# Substitutions in an antibody Fv against a bacterial monooxygenase

The binder covered a largely helical surface of antibiotic biosynthesis monooxygenase from a Caldilineaceae bacterium, where charged side chains lay among nonpolar ones. All structures and effects on binding described here came from computation, not experiment.

Target sequence: MTHARFVYVHLQPDKIDNAIALFRHTILPATQEQTGFQGARLLVDRTSAQGVIVTLWESEAAMHATEASGYLGEQLAKLGELFSAPPTRAAYELAISV

Starting Fv: VH: QVQLTESGPGLVAPSQSLSITCTVSGFSVAKSGMHWVRQPPGKGLEWLVVIYPDDDKIYNSALKSRLSISKDNSKSQVFLKMNSLQTDDTAMYYCARLHGPLYWGQGTTLTVSS VL: DIELTQSPATLSVTPGDSVSLSCRASQSVIIFLHWYQQKSHESPRLLIKYASELVSGIPSRFSGSGSGTDFTLSINSVETEDFGMYFCQQNYSDPLTFGGGTKLEIK

The predicted pose of the binder on its target:
Amino acid sequence: MTHARFVYVHLQPDKIDNAIALFRHTILPATQEQTGFQGARLLVDRTSAQGVIVTLWESEAAMHATEASGYLGEQLAKLGELFSAPPTRAAYELAISV
Amino acid sequence: QVQLTESGPGLVAPSQSLSITCTVSGFSVAKSGMHWVRQPPGKGLEWLVVIYPDDDKIYNSALKSRLSISKDNSKSQVFLKMNSLQTDDTAMYYCARLHGPLYWGQGTTLTVSS
Amino acid sequence: DIELTQSPATLSVTPGDSVSLSCRASQSVIIFLHWYQQKSHESPRLLIKYASELVSGIPSRFSGSGSGTDFTLSINSVETEDFGMYFCQQNYSDPLTFGGGTKLEIK
Repeated sequence: MTHARFVYVHLQPDKIDNAIALFRHTILPATQEQTGFQGARLLVDRTSAQGVIVTLWESEAAMHATEASGYLGEQLAKLGELFSAPPTRAAYELAISV
Repeated sequence: QVQLTESGPGLVAPSQSLSITCTVSGFSVAKSGMHWVRQPPGKGLEWLVVIYPDDDKIYNSALKSRLSISKDNSKSQVFLKMNSLQTDDTAMYYCARLHGPLYWGQGTTLTVSS
Repeated sequence: DIELTQSPATLSVTPGDSVSLSCRASQSVIIFLHWYQQKSHESPRLLIKYASELVSGIPSRFSGSGSGTDFTLSINSVETEDFGMYFCQQNYSDPLTFGGGTKLEIK
């Protein structure tokens, strides 16, 4: 069953475009190589400098493997200098997608 | 296994337009940022333009008015157009994927000469 | 735009020498700086990614160091096959930019 991880990020206001660039150039290419990866979205609110990284995985096991291997932590560390506060996260089963 | 192949006109006259096609095999154009980079003879690399999976495009600001980029995901092709060619547009033109595993085409030479 | 300044422009050495090539960014790129080699009539080849990570298949005599604005590519005991152009490239900020290059040539 497809699962989604939501990572809630708090960006420095002047670093939003840098975060988008890093997501495109570094995070997505590396994540696309992870077993079971099915897609991603980066959502930003430019007024509040809040963002959400959504990644989709073919199974809960595939999603958790990226946490257990240390992969997720390594990717978040690359964005760390752009954050104004520590990220938080939640995981969900993808019940409906259009 | 991965191959990027540029195909272009080779020789053009000043004021004409350039159209170059990059044909890709071995990875998904739809999921990749695809770049064009040129290199004048004996000089360094000049980045031109990128098209991203979401169809967002970023252009070299000095050339922006003369450049356009598009793609056809179903044909695994990326297209570069440059208008109003001058002799200093003479260069090797590369298509490339410049993030993740990096891939460069072999390049195609454009000579702009009267 | 983030400007990358490479120095020296040319480095003349004898095989067996060890060398260091410099790349300086106009603003911090953190570790998002990559090094390429380009031999005559060839496409660029990636050597080092993320400032210091050696690409699989690249000889261990190549290494990279630095972060922020100052980066170094080192070649320990240069071999004849190493002569050519070396470029740095940043992908921290759009647009992506390249340094002007350092030519490594035989003395």

Numbering is sequential along each chain, not by an antibody convention. Residues marked heavy or light belong to the binder, and all others to the target. Initially, the heavy chain met Arg24 and the stretch from Pro29 to Glu33, the light chain covered Asn18, Leu22, Thr26, Lys78, Glu81 and Leu82, and both touched His25. Each mutant was made from, and compared with, the incumbent, the best design up to that point.

## 1. Heavy K31S and Y52E

With heavy K31S and Y52E, predicted binding fell sharply. In CDR-H1, heavy Lys31 had hydrogen-bonded to Gln32 through the backbone. In CDR-H2, heavy Tyr52 had rested against Arg24 and His25, hydrogen-bonding to the latter. The mutant gave no reliable pose. Losing the ring was a plausible cause, but the substitutions could not be separated.

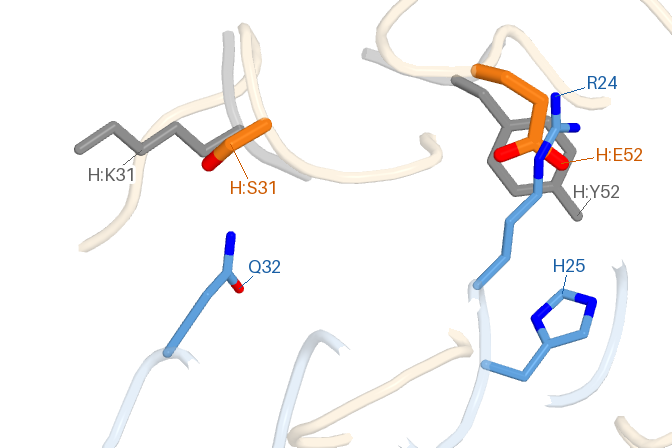
Heavy Y52E and K31S are laid onto the earlier pose near Arg24, His25 and Gln32, with old side chains gray, new ones orange and target residues blue. The close-ups each come from a single predicted structure, whose polar contacts are dashed; the discussion ignores those that don't recur across predictions.

## 2. Light F32V

The complex bearing light F32V was predicted to be far looser than the incumbent's. Light Phe32, in CDR-L1, had lain against Leu22 and Lys78. Valine was probably too short to span them, and the mutant could not be placed with confidence.

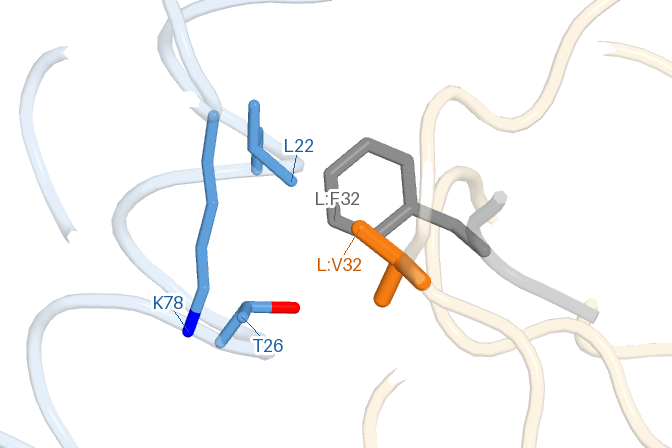
Light F32V is shown with Leu22, Thr26 and Lys78.

## 3. Heavy Y52I and light S93P

The form with heavy Y52I and light S93P was modelled as gripping the target much less tightly, and its pose was uncertain. Isoleucine removed the ring beside Arg24 and His25. Light Ser93 had only grazed Asn18 and Ala21, but proline could have distorted CDR-L3, so either substitution might have been responsible.

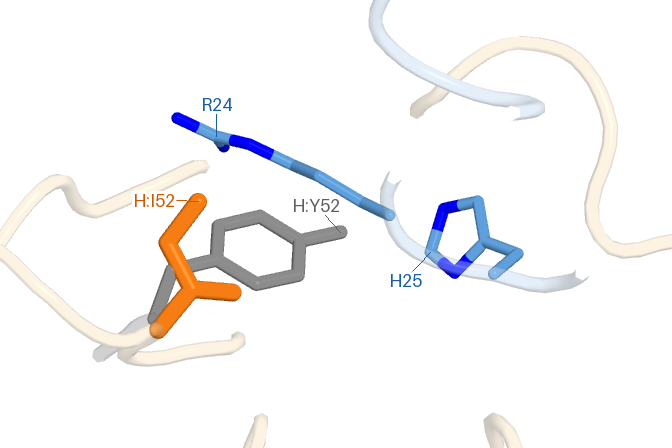
Heavy Y52I is laid onto the earlier pose beside Arg24 and His25.

## 4. Heavy Y52L

The outcome of heavy Y52L was a predicted loss of binding. Leucine still touched Arg24 but no longer reached His25. Heavy His99 also left His25, and heavy Asp54 lost its salt bridge to Arg24. New bridges, from heavy Arg97 to Glu33 and light Asp94 to Arg24, apparently did not compensate.

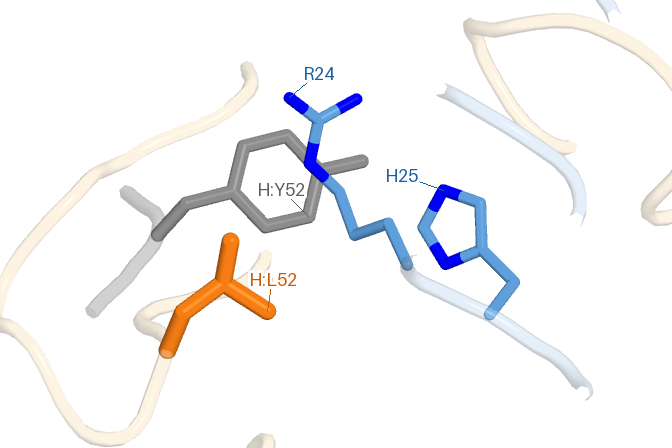
Heavy Y52L is shown with Arg24 and His25.

## 5. Light D94Q

In the presence of light D94Q, computed binding appeared greatly diminished. Light Asp94, in CDR-L3, had hydrogen-bonded to His25. Glutamine can also form hydrogen bonds, yet no dependable pose emerged, suggesting that aspartate's charge or shorter reach mattered.

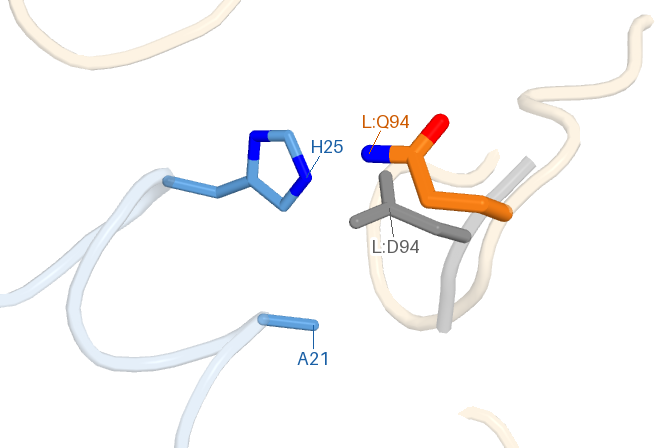
Light D94Q is laid onto the earlier pose near Ala21 and His25.

## 6. Heavy Y52Q and light I30Y

Heavy Y52Q with light I30Y greatly reduced predicted binding. Glutamine took away the ring against Arg24 and His25, while tyrosine added bulk where light Ile30 had touched Glu81. Without a trustworthy pose, neither effect could be singled out.

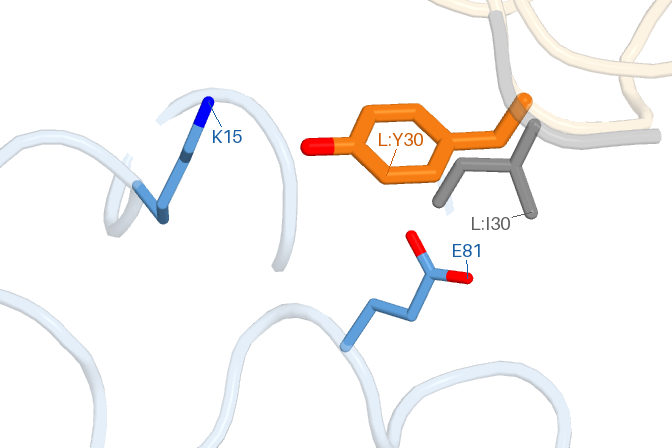
Light I30Y is laid onto the earlier pose near Lys15 and Glu81.

## 7. Heavy Y52F

With heavy Y52F, predicted binding went up. Phenylalanine gave up the hydrogen bond to His25 but stayed against both Arg24 and His25, implying that the flat ring, not the hydroxyl, was the useful part. Light Tyr50 reached Lys78 and light Tyr92 gained a backbone hydrogen bond to Asn18, although heavy His99 lost contact with His25. This mutant became the incumbent.

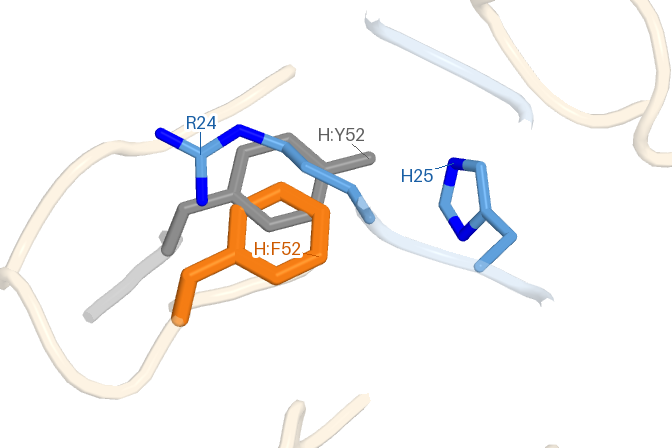
Heavy Y52F is shown with Arg24 and His25.

## 8. Heavy L98Q

The complex bearing heavy L98Q was predicted to be tighter than the incumbent's. Heavy Leu98, in CDR-H3, had made no steady target contact, whereas glutamine lay against His25 and hydrogen-bonded to it. Heavy Arg97 gained a salt bridge to Glu33, and heavy His99 gained hydrogen bonds to Glu33 and the Pro29 backbone, though light Tyr50 left Lys78. The whole loop may have settled better without leucine. The substitution was carried forward.

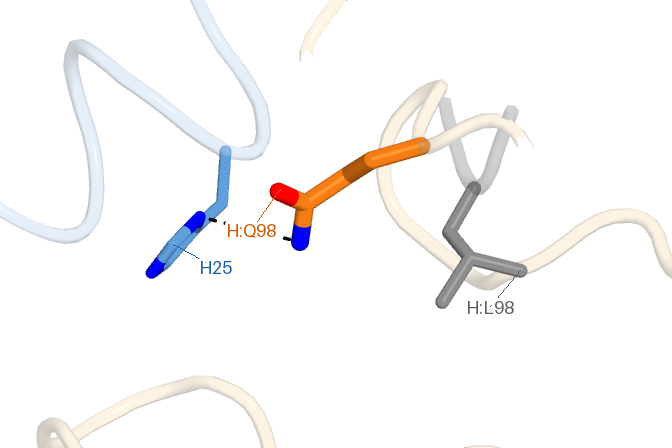
Heavy L98Q is shown with His25.

## 9. Light Y92I and D94Y

The form with light Y92I and D94Y was expected to hold the target less tightly. Light Ile92 kept the tyrosine's contacts with Asn18 but lost Leu22, and light Tyr94 exchanged the His25 hydrogen bond for packing against Ala21. The heavy chain shed contacts with Arg24, His25 and Gln32. These losses seemed to outweigh new links from light Ile30 to Leu82 and light Asn91 to His25.

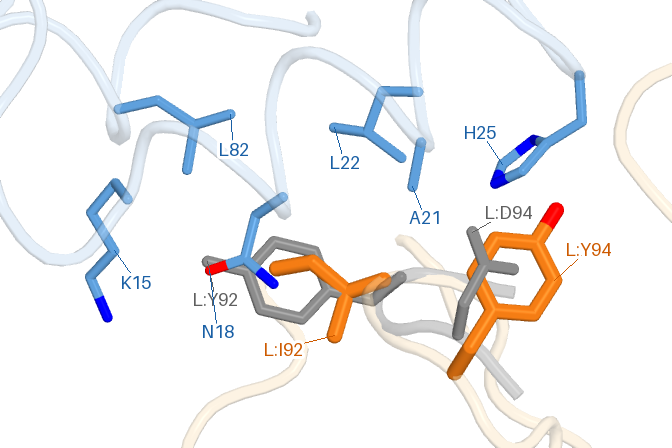
Light Y92I and D94Y are shown with Lys15, Asn18, Ala21, Leu22, His25 and Leu82.

## 10. Light I30S and N91S

The outcome of light I30S and N91S was a predicted gain in binding. Light Ser30 hydrogen-bonded to Glu81, which isoleucine had merely touched, and a hydroxyl plausibly suited that carboxylate better. Light Ser91 only brushed Leu22 and His25, where asparagine had pressed against His25, and light Tyr50 regained Lys78. Both substitutions entered the incumbent, their separate contributions unknown.

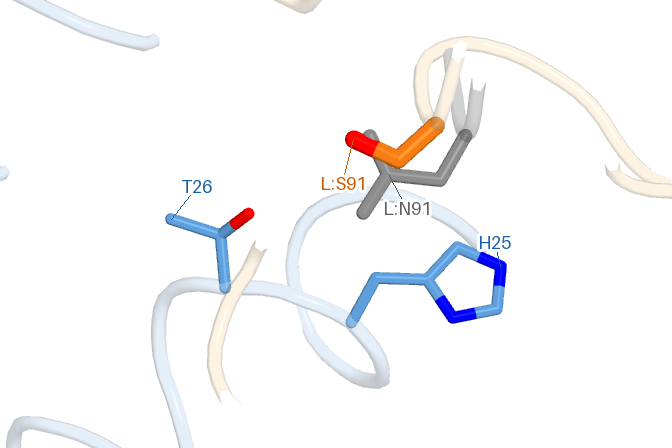
Light N91S is shown with His25 and Thr26.

## 11. Heavy Q98I and H99D

In the presence of heavy Q98I and H99D, modelled binding appeared unaffected. Heavy Ile98 made no lasting contact, but heavy Asp99 took up hydrogen bonding and packing with His25. It still touched Pro29, while losing the histidine's bond to that backbone and its contacts with Ala30 and Glu33. Heavy Arg97 lost its salt bridge and heavy Gly100 its backbone bond to His25. The new contacts may have offset these losses. The incumbent stayed.

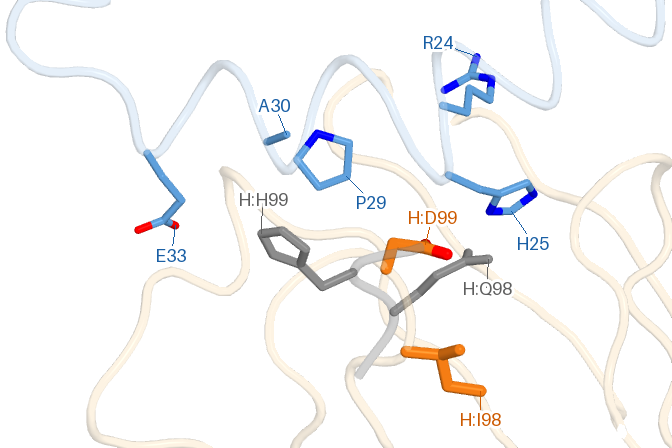
Heavy H99D and Q98I are shown with Arg24, His25, Pro29, Ala30 and Glu33.

## 12. Light S93F

Relative to the incumbent, light S93F reduced predicted binding. Phenylalanine packed against Asn18, which serine had scarcely reached, and no contacts were lost elsewhere. The contacts therefore did not explain the result.

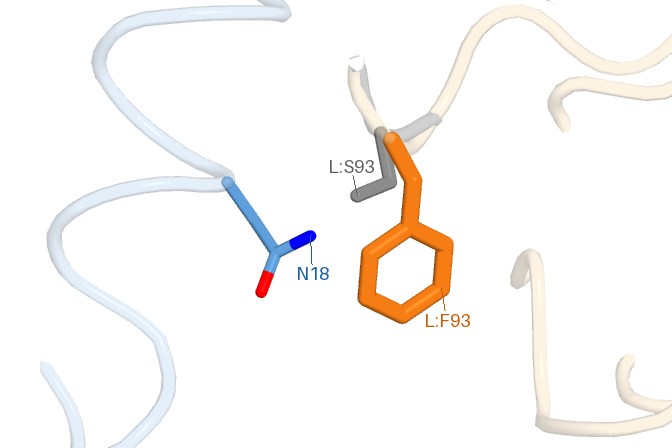
Light S93F is shown with Asn18.

## 13. Heavy F52T and light D94Y

With heavy F52T and light D94Y, computed binding dropped steeply. The binder adopted a different pose, with heavy Thr52 against His10 and light Tyr94 against Pro86 and Thr88, hydrogen-bonded to the Pro86 backbone. Removing contacts with His25 from both chains at once may have unseated it.

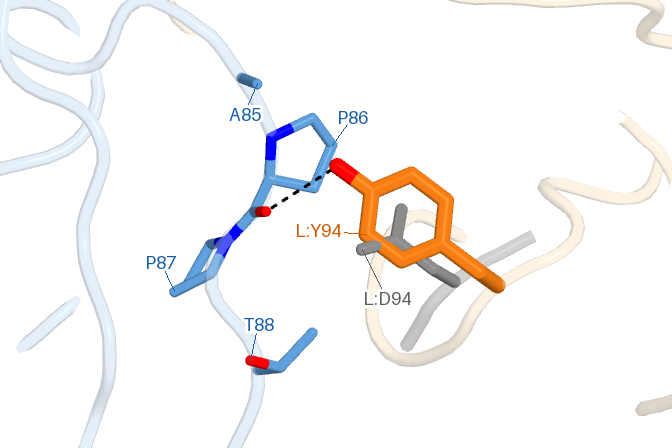
Light D94Y is shown near Ala85, Pro86, Pro87 and Thr88, with the old binder laid onto the new pose.

## 14. Heavy Q98A

The complex bearing heavy Q98A was predicted to be about as tight as the incumbent's. Alanine only skimmed His25 and Pro29, and heavy Asp56 stopped packing against Arg24. Glutamine's hydrogen bond to His25 thus seemed dispensable, and the gain in mutant 8 may have owed more to removing leucine. The incumbent kept glutamine.

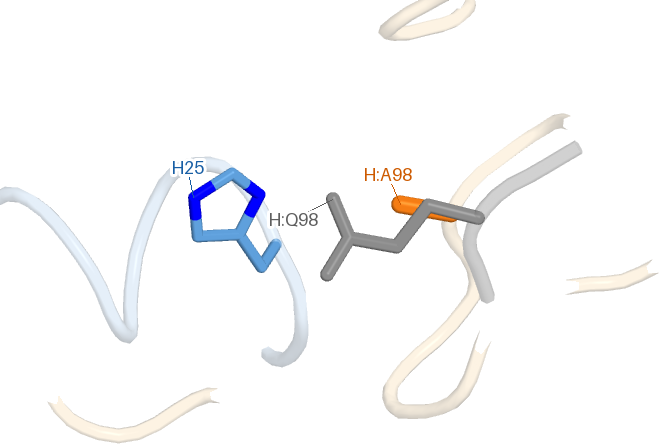
Heavy Q98A is shown with His25.

## 15. Heavy F52L

The heavy F52L form was predicted to grip the target less tightly. As in mutant 4, leucine retained Arg24 but missed His25. Packing of heavy Asp56 on Arg24 and light Leu96 on His25 also lapsed, while heavy Lys31 settled against Gln32. Hydrophobicity alone apparently could not replace the ring.

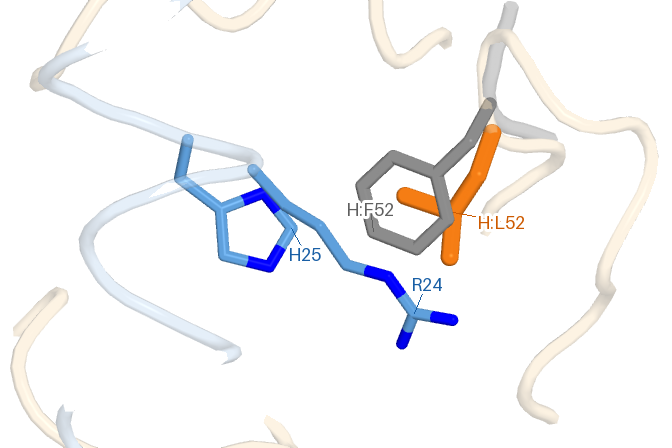
Heavy F52L is shown with Arg24 and His25.

## 16. Heavy F52L and light I31R

The outcome of heavy F52L with light I31R was a large predicted loss of binding. The leucine repeated the contact changes of mutant 15. Light Ile31 had lightly touched Lys78, and arginine found no steady partner. Since heavy F52L alone cost less, arginine probably added a penalty, perhaps through repulsion from Lys78.

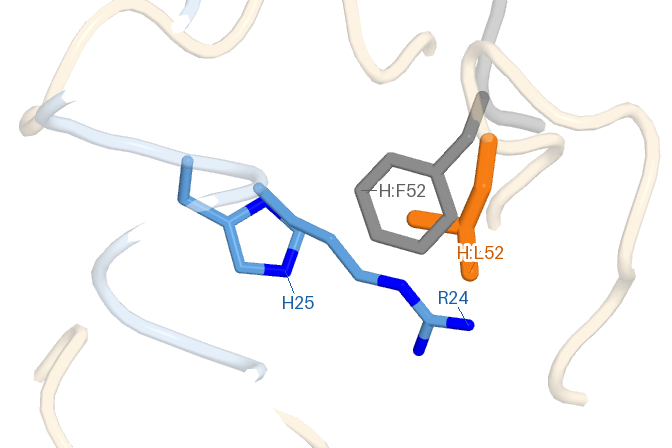
Heavy F52L is shown with Arg24 and His25.

## What the predictions favored

The best design was mutant 10, carrying heavy Y52F and L98Q with light I30S and N91S. It had a confidently modelled interface and was predicted to bind far better than the starting Fv.

Final Fv: VH: QVQLTESGPGLVAPSQSLSITCTVSGFSVAKSGMHWVRQPPGKGLEWLVVIFPDDDKIYNSALKSRLSISKDNSKSQVFLKMNSLQTDDTAMYYCARQHGPLYWGQGTTLTVSS VL: DIELTQSPATLSVTPGDSVSLSCRASQSVSIFLHWYQQKSHESPRLLIKYASELVSGIPSRFSGSGSGTDFTLSINSVETEDFGMYFCQQSYSDPLTFGGGTKLEIK

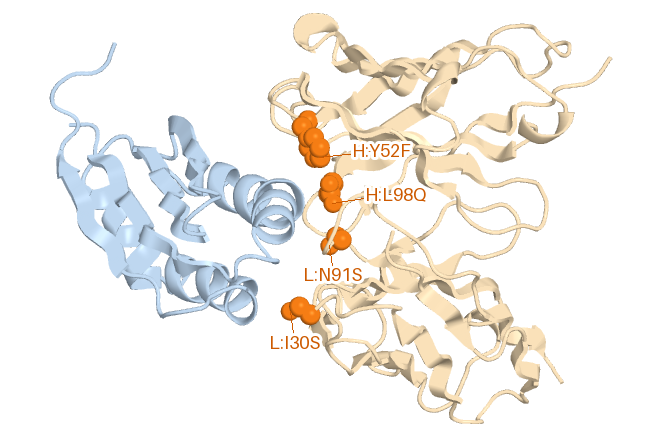
The final complex is shown with the target pale blue, the binder pale orange and the side chains that differ from the start as orange spheres.

The predictions favored an interface built around Arg24 and His25. An aromatic ring at heavy 52, preferably phenylalanine, covered both. Heavy Asp54 and Asp56 paired with Arg24, and light Asp94 hydrogen-bonded to His25. Further along, light Phe32 spanned Leu22 and Lys78, and light Tyr92 covered Asn18, Leu22 and Leu82. Serines at light 30 and 91 were favored as a pair. CDR-H3 was more tolerant, accepting glutamine or alanine at heavy 98, and isoleucine there alongside heavy Asp99.

The changes to avoid, by these predictions, were losing the ring at heavy 52 or light 32, replacing light Asp94, adding a bulky ring at light 93 and, more tentatively, placing a positive charge at light 31 near Lys78.